Designing a minibinder for a bacterial HPt domain

The target is a bacterial protein containing a histidine phosphotransfer (HPt) domain, and the sequence used here may be just one domain of it.

Target sequence: MIMEEQKTFDYEKFLKHVLNKTDLAAEIMHIFFEDINSFTQSLVRAVETEDFALLRKTAHRLKGSSLNVCAGKLSELFLRLEGIGKTNSVEGATELIGEIFGELENFKQEVRNSNIIDN

The starting binder, 70 residues long: SFPYDYLYRVFVRAGGGLTRDEMRQIFRTLLDQLLEDDEDPLTEEEEERLFDEVGDPAQAEIRAREAAAS

Structure prediction before any mutation:
């Protein structure tokens, strides 16, 4: 039995997604970081206002965007956050958002180490 | 609207060095992940139509920027 472990950032898979076009990889990654800054503010607002639909929809979008950049651990965390929003509740969401911010810092560091982008 | 506006932005910013077939391949990979677990999965024909709706305006914009720069 082989278990596939979720990765912080799967560099080789990401290059396959973009047909090994490293300039494209860099631009997709830049777009991801722009969007993550905006949408994490929406997540915090959704929890503060108990807007379950906003929480669910924003988490679903970020799950998909994380898959696009092969951030498997982030994607799994956003999937869990989407699940909380589907229960018409925000219980546990603040703690999970804290985990997401920690993993986002891990992801940023791995992206820097890969040299895909120059930040 | 998402995912149209998102994918358009990707290809306008980054699509200038891609063939149409490369754009299609990348588009389908990204779209499938953005719509994962959606209740209304797209057929291959619907994905191709959406690809044309994103790709045609993106290539036109890229060509217009290149013409203005020369």
């Amino acid at each position: 039995m082989i278990m596939e472990e979720q990765k912080t950032f799967d560099y080789e898979k990401f290059l396959k997604h973009v047909l090994n076009k490293t300039d494209l990889a860099a631009e997709i990654m830049h777009i991801f970081f722009e969007d993550i800054n905006s949408f994490t503010q929406s997540l915090v607002r959704a929890v503060e206002t108990e807007d379950f639909a906003l929480l669910r929809k924003t988490a679903h979008r970020l799950k998909g965007s994380s898959l696009n950049v092969c951030a498997g651990k982030l994607s799994e965390l956003f999937l869990r956050l989407e699940g909380i929003g589907k229960t018409n509740s925000v219980e546990g969401a603040t703690e999970l958002i804290g985990e997401i911010f920690g993993e986002l810092e891990n992801f940023k560091q791995e992206v820097r180490n890969s040299n895909i982008i120059d930040n | 609207s998402f995912p149209y506006d998102y994918l358009y932005r990707v290809f306008v910013r980054a699509g200038g060095g891609l063939t149409r077939d490369e754009m299609r391949q990348i588009f389908r990979t990204l779209l499938d992940q953005l719509l994962e677990d959606d209740e209304d999965p797209l057929t291959e024909e619907e994905e191709e139509r959406l690809f044309d709706e994103v790709g045609d305006p993106a290539q036109a914009e890229i060509r217009a920027r290149e013409a203005a720069a020369s």

The site is mostly helical. The target's L19, L24, I28 and I31 offer hydrophobic surface, alongside basic K21 and acidic E27, E34 and D35. Another stretch contributes H60, R61, K63, G64, L67 and N68. The binder meets this site with its first two helices and nearby loops.

All structures and binding effects described here are computed estimates that only experiments could confirm. Each variant is made from the best design so far and compared with it. Substitutions are always in the binder, and the partners a binder residue touches are always the target's.

1. The first variant combines R13W and E22P. In the binder's first helix, R13 forms salt bridges with target E27 and E34 and rests on I31. In the second, E22 touches L19 and pairs with K21. By the model, the variant is far less likely to bind. It has no reliable placement on the target, though lost charge pairs and a proline disturbing the helix are plausible causes.

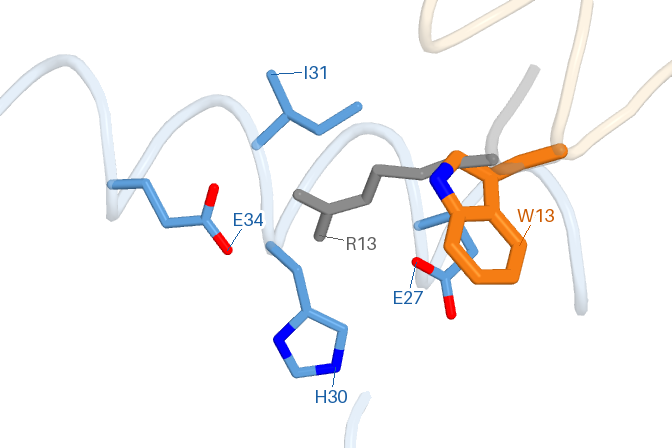
R13W near target E27, I31 and E34, overlaid on the earlier pose, with the old side chain gray, the new one orange and target residues blue. Dashes in these pictures mark polar contacts in a single prediction; the text follows the consensus of the predictions, so the two can differ.

2. Next come F2L and Q33R. F2 lies against target R61, while Q33, in the second helix, hydrogen-bonds to H17, N68 and the backbone of L67 and N68. Predicted binding becomes much less likely. L2 still reaches R61, but R33 only rests on L67 and N68, and its charge approaches target K13. Trading hydrogen bonds for repulsion may contribute.

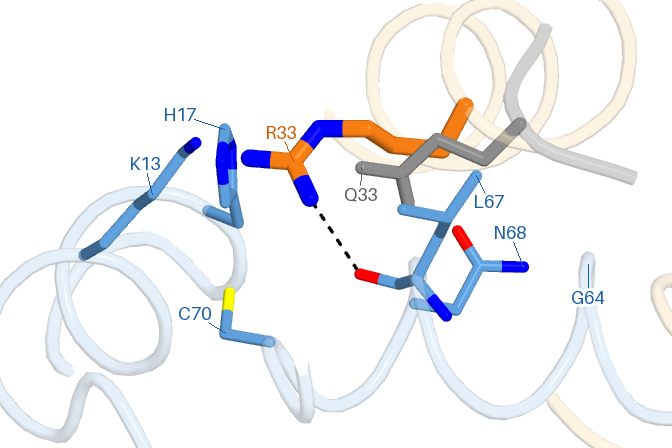
Q33R with target K13, H17, L67 and N68.

3. F2V shrinks the side chain against target R61, and D37E lengthens a loop residue paired with K63. The model rates this variant far less likely to bind. E37 keeps the salt bridge, but V2 makes no steady contact, and binder Q33 loses its bonds to H17 and the L67 backbone. Valine may be too short to replace the ring.

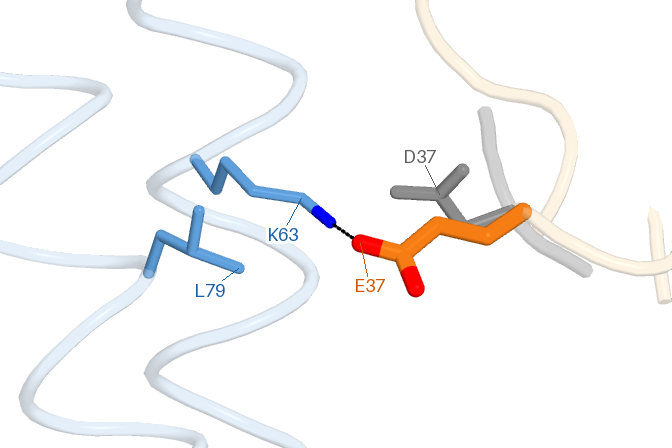
D37E beside target K63 and L79.

4. R13Y replaces the arginine paired with target E27 and E34, and Q25M changes a second-helix residue lying on L19. Binding is less likely in the model. Y13 touches E27 and I31 without salt bridges, M25 only grazes L19, and binder V10 loses I31. Both lost charge pairing and looser packing could matter.

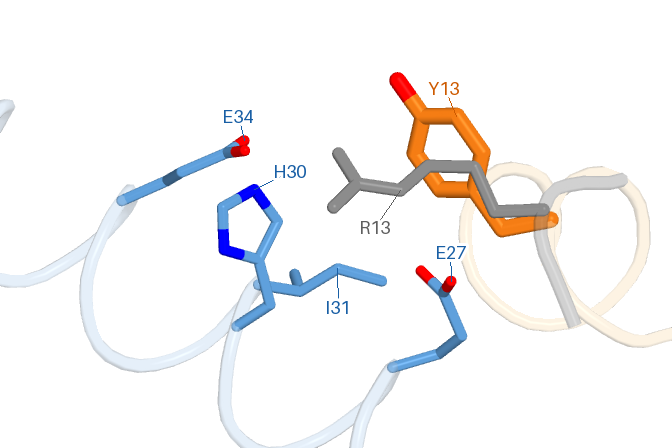
R13Y facing target E27, I31 and E34.

5. Y6L, L18Y and L34T span the interface: Y6 sits on target I31, the loop residue L18 on K21 and L24, and L34 on G64 and N68. Together they make binding far less likely, by the model. No dependable arrangement emerges, so contacts cannot identify which substitution is responsible.

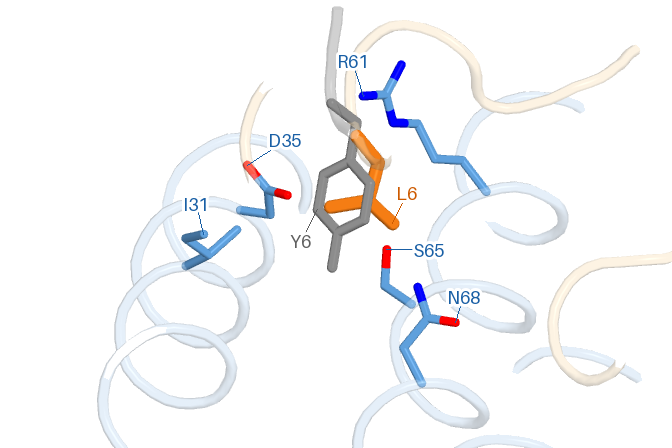
Y6L among target I31, D35, R61 and N68.

6. L18N alters the loop contact with target K21 and L24, while I26Y alters a second-helix residue nestled against V18, L19 and L24. The computed likelihood of binding falls sharply, and the binder's position is uncertain. This hydrophobic patch may poorly accommodate a polar asparagine, a bulky tyrosine or both.

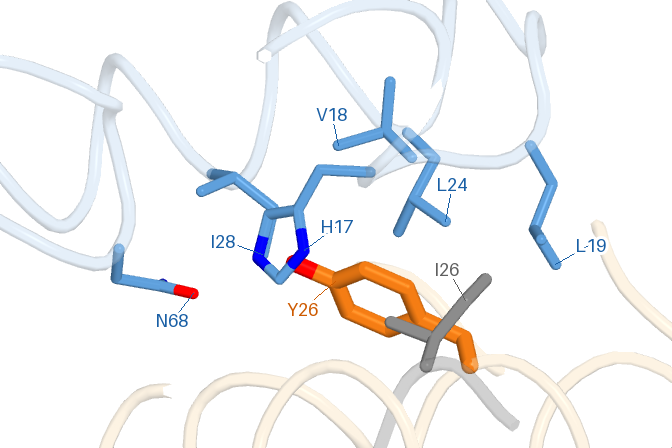
I26Y by target V18, L19 and L24.

7. This variant carries R13W, Q33I and L34H. R13 pairs with target E27 and E34, Q33 bonds to H17 and N68, and L34 covers G64 and N68. It is predicted to be less likely to bind. W13 lies along D23, L24 and E27, bonding to E27; I33 touches only L67; and H34 bonds to N68. These contacts apparently fail to offset the losses, which include binder R9's salt bridge to D35.

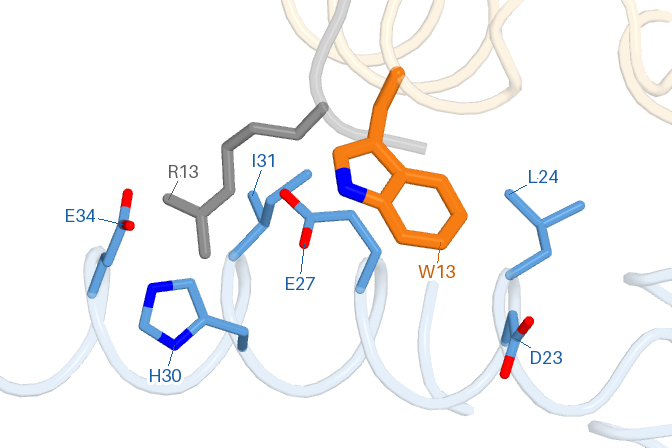
R13W with target D23, L24, E27 and E34.

8. F2M, L18Y and E22D change the residues that touch target R61, K21 and L24, and L19 and K21, respectively. The model finds binding much less likely. All keep those partners, and Y18 adds hydrogen bonds to D23 and the L24 backbone. Binder A14 does lose L24 and E27, suggesting a shifted first helix, but the contacts hardly explain so large a drop.

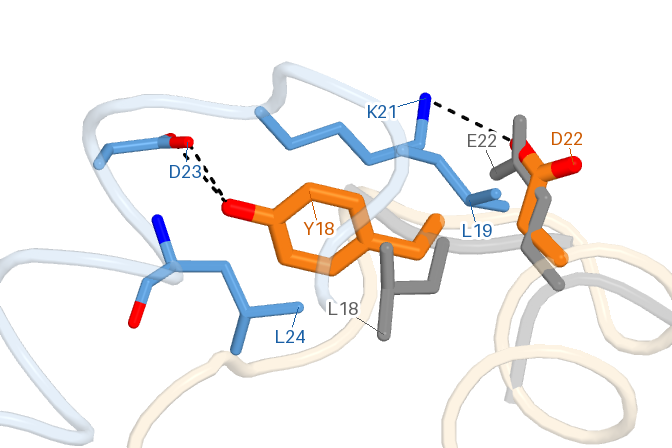
L18Y and E22D near target L19, K21, D23 and L24.

9. V10D changes a first-helix residue seated on target I28 and I31, and L34Y changes the leucine over G64 and N68. This pair is far less likely to bind, according to the model, which cannot place it reliably. Burying a charge against isoleucines is probably costly, and tyrosine may also crowd the surface at G64.

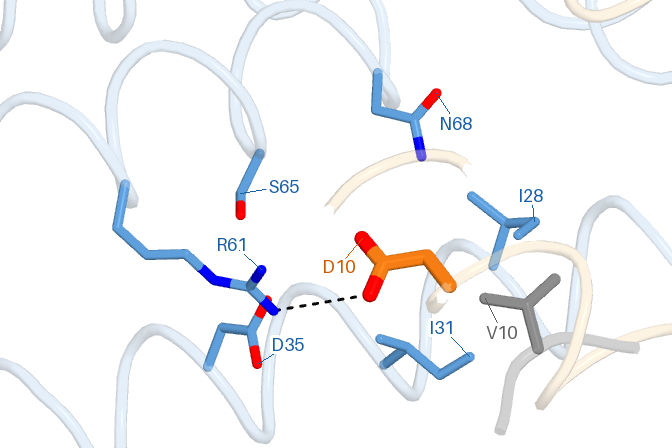
V10D near target I28, I31 and D35.

10. L18V shortens the side chain on target K21 and L24, while Q33F replaces the glutamine bonded to H17, L67 and N68. The predicted chance of binding is about the same, and neither substitution is kept. V18 retains its partners, and F33 lies against H17, L67 and N68. Packing by the ring may compensate for the missing hydrogen bonds.

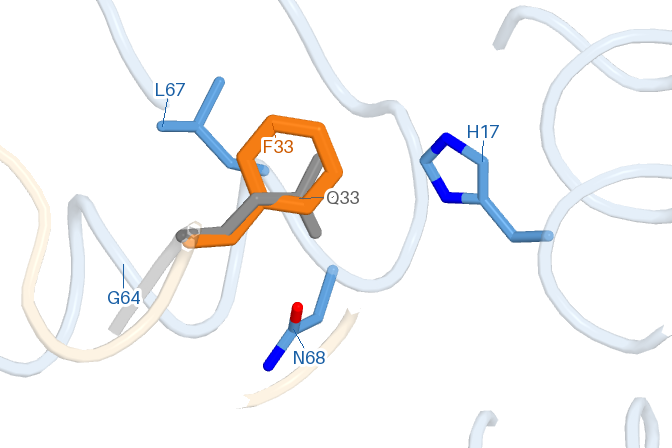
Q33F beside target H17, L67 and N68.

11. Y6E, R13W and E36K come together. Y6 touches target I31, R13 pairs with E27 and E34, and the loop residue E36 leans on L67. Modelled binding is far less likely, with no trustworthy complex to inspect. One possibility is that glutamate at position 6 suits neither hydrophobic I31 nor the target's nearby acids.

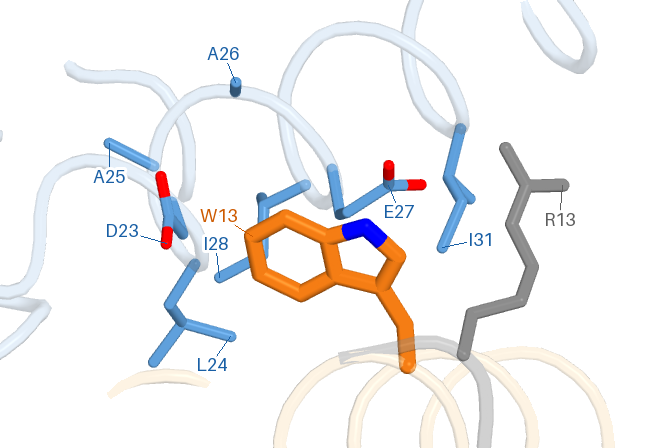
R13W overlaid on the earlier pose, with target L24, E27, I28 and I31.

12. R13N shortens and neutralizes the partner of target E27 and E34, and I26V trims the residue on V18, L19 and L24. By the model, this variant is more likely to bind, so it becomes the best design so far. N13 hydrogen-bonds to E27, V26 keeps L19 and L24, and binder L30 gains I28, although R9 loses D35. Valine may let the second helix settle closer, but neither substitution is tested alone.

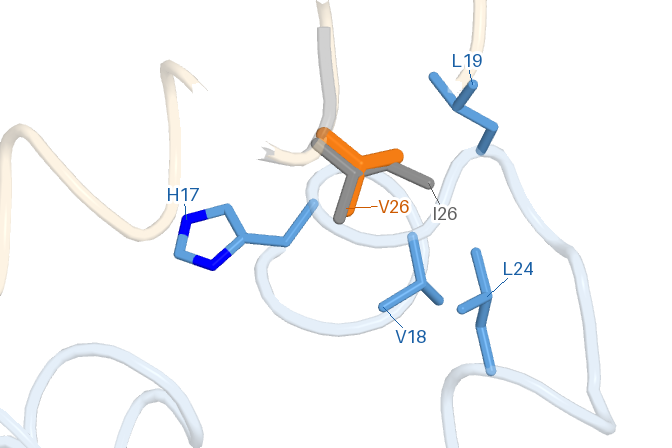
I26V with target V18, L19 and L24.

13. F2D, G17A and Q33H are applied to this new design. F2 rests on target R61, G17 skims K21 from the end of the first helix, and Q33 bonds to H17, N68 and the L67 backbone. The result is less likely to bind in the model. D2 scarcely reaches R61, A17 remains marginal, and H33 touches L67 and bonds to N68. Aspartate forms no salt bridge with R61, so the loss of the phenyl ring may go uncompensated.

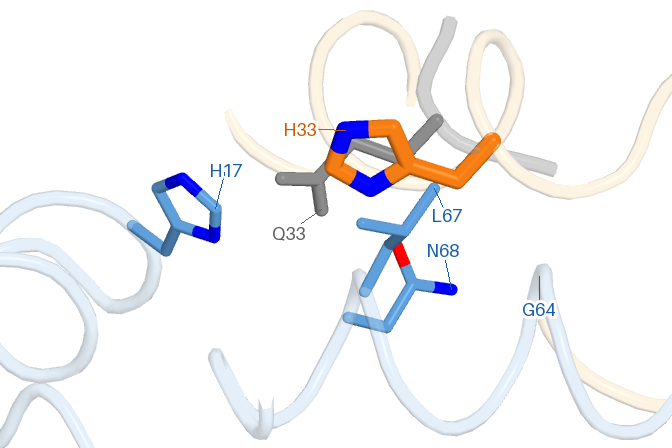
Q33H near target H17, G64, L67 and N68.

14. F2M, V26A and L34F exchange hydrophobic side chains: F2 on target R61, V26 on L19 and L24, and L34 on G64 and N68. The predicted likelihood of binding drops steeply. M2 and A26 only brush their partners, F34 has no stable contact, and binder L30 and Q33 lose hydrogen bonds to N68. Size and shape seem to matter beyond hydrophobicity alone.

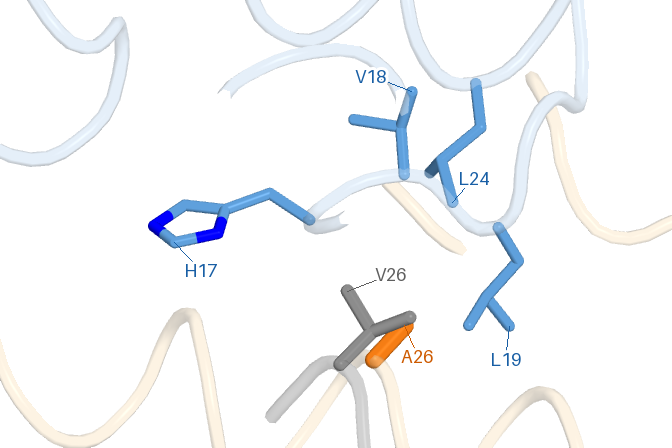
V26A facing target V18, L19 and L24.

15. N13R, G17A and Q33H change the asparagine bonded to target E27, the glycine near K21 and the glutamine bonded to H17, L67 and N68. The model judges binding more likely, and all three are carried forward. The restored R13 touches E27 and I31 and pairs with E34, A17 still only skims K21, and H33 bonds to N68. Binder F2 gains F39, Y6 gains N68, and R9 regains D35. Variant 13 shares G17A and Q33H, so the difference between them lies in keeping F2, restoring R13 or both, perhaps through a better seated first helix.

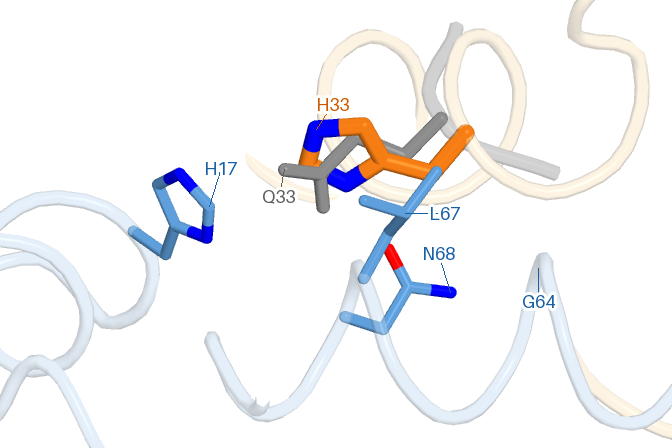
Q33H with target H17, G64, L67 and N68.

16. F2Y adds a hydroxyl to the ring on target F39 and R61, and Y6K replaces the tyrosine that covers I31 and bonds to N68. Binding is now predicted to be far less likely. Y2 has no lasting contact, while K6 pairs with D35 but sits near the positive R61. Binder R9 loses D35, so the new salt bridge may merely displace an existing one as aromatic packing is lost.

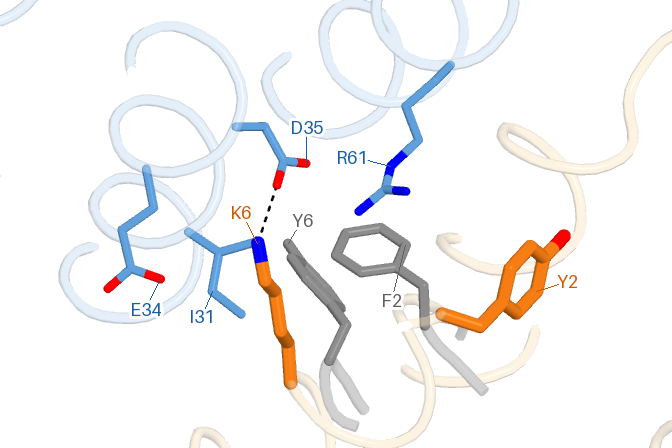
Y6K and F2Y near target I31, D35 and R61, with the old binder overlaid on the new pose.

17. R9P and L30N affect both interface helices. R9 touches target I31 and pairs with E34 and D35, while L30 lies on I28 and N68 and bonds to N68 through its backbone. In the model, the variant is much less likely to bind and finds no well-defined position. Proline probably strains the helix while removing salt bridges, and asparagine would cover I28 poorly.

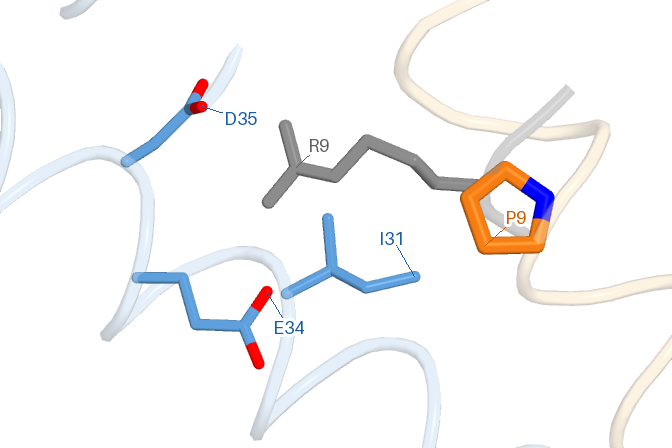
R9P beside target I31, E34 and D35.

18. E22A truncates the glutamate that touches target L19 and pairs with K21, and D38N neutralizes a loop residue just grazing H60. The modelled chance of binding declines. A22 hardly reaches L19, N38 has no steady partner, and binder L18 loses L24. The missing K21 salt bridge is a plausible cause, though D38N may contribute.

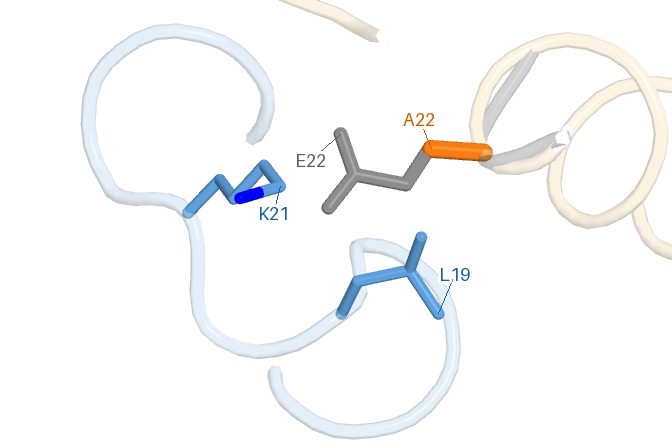
E22A with target L19 and K21.

The best design overall is variant 15, which the model places confidently and rates far more likely to bind than the start. It carries G17A, I26V and Q33H, with position 13 back at arginine.

Final sequence: SFPYDYLYRVFVRAGGALTRDEMRQVFRTLLDHLLEDDEDPLTEEEEERLFDEVGDPAQAEIRAREAAAS

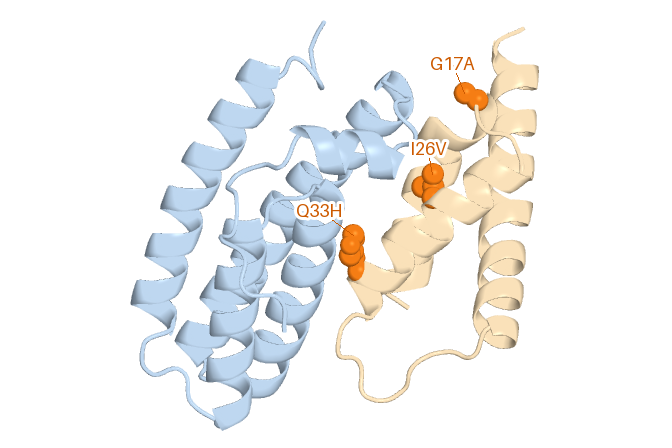
The final complex, with the target pale blue, the binder pale orange and side chains that differ from the start as orange spheres.

The predictions favor a binder that covers the target's L19, L24, I28 and I31 with medium-sized aliphatic side chains: valine at binder positions 10 and 26, leucine at 30, and leucine or perhaps valine at 18. Aromatic F2 rests on target F39 and R61, and Y6 spans I31 and N68. Position 33 can pack and hydrogen-bond at N68, as histidine does, while leucine at 34 fits over G64. Around this core, the favored charges complement the target's: binder R9 and R13 face E34, with R9 also reaching D35, while E22 meets K21 and D37 meets K63.

The predictions disfavor prolines in the interface helices, charged replacements at binder positions 2, 6 and 10, arginine at 33, very small or bulky residues at 26, and aromatic rings at 34. Because every variant combines substitutions, these preferences are inferred from combinations and remain tentative for any single position.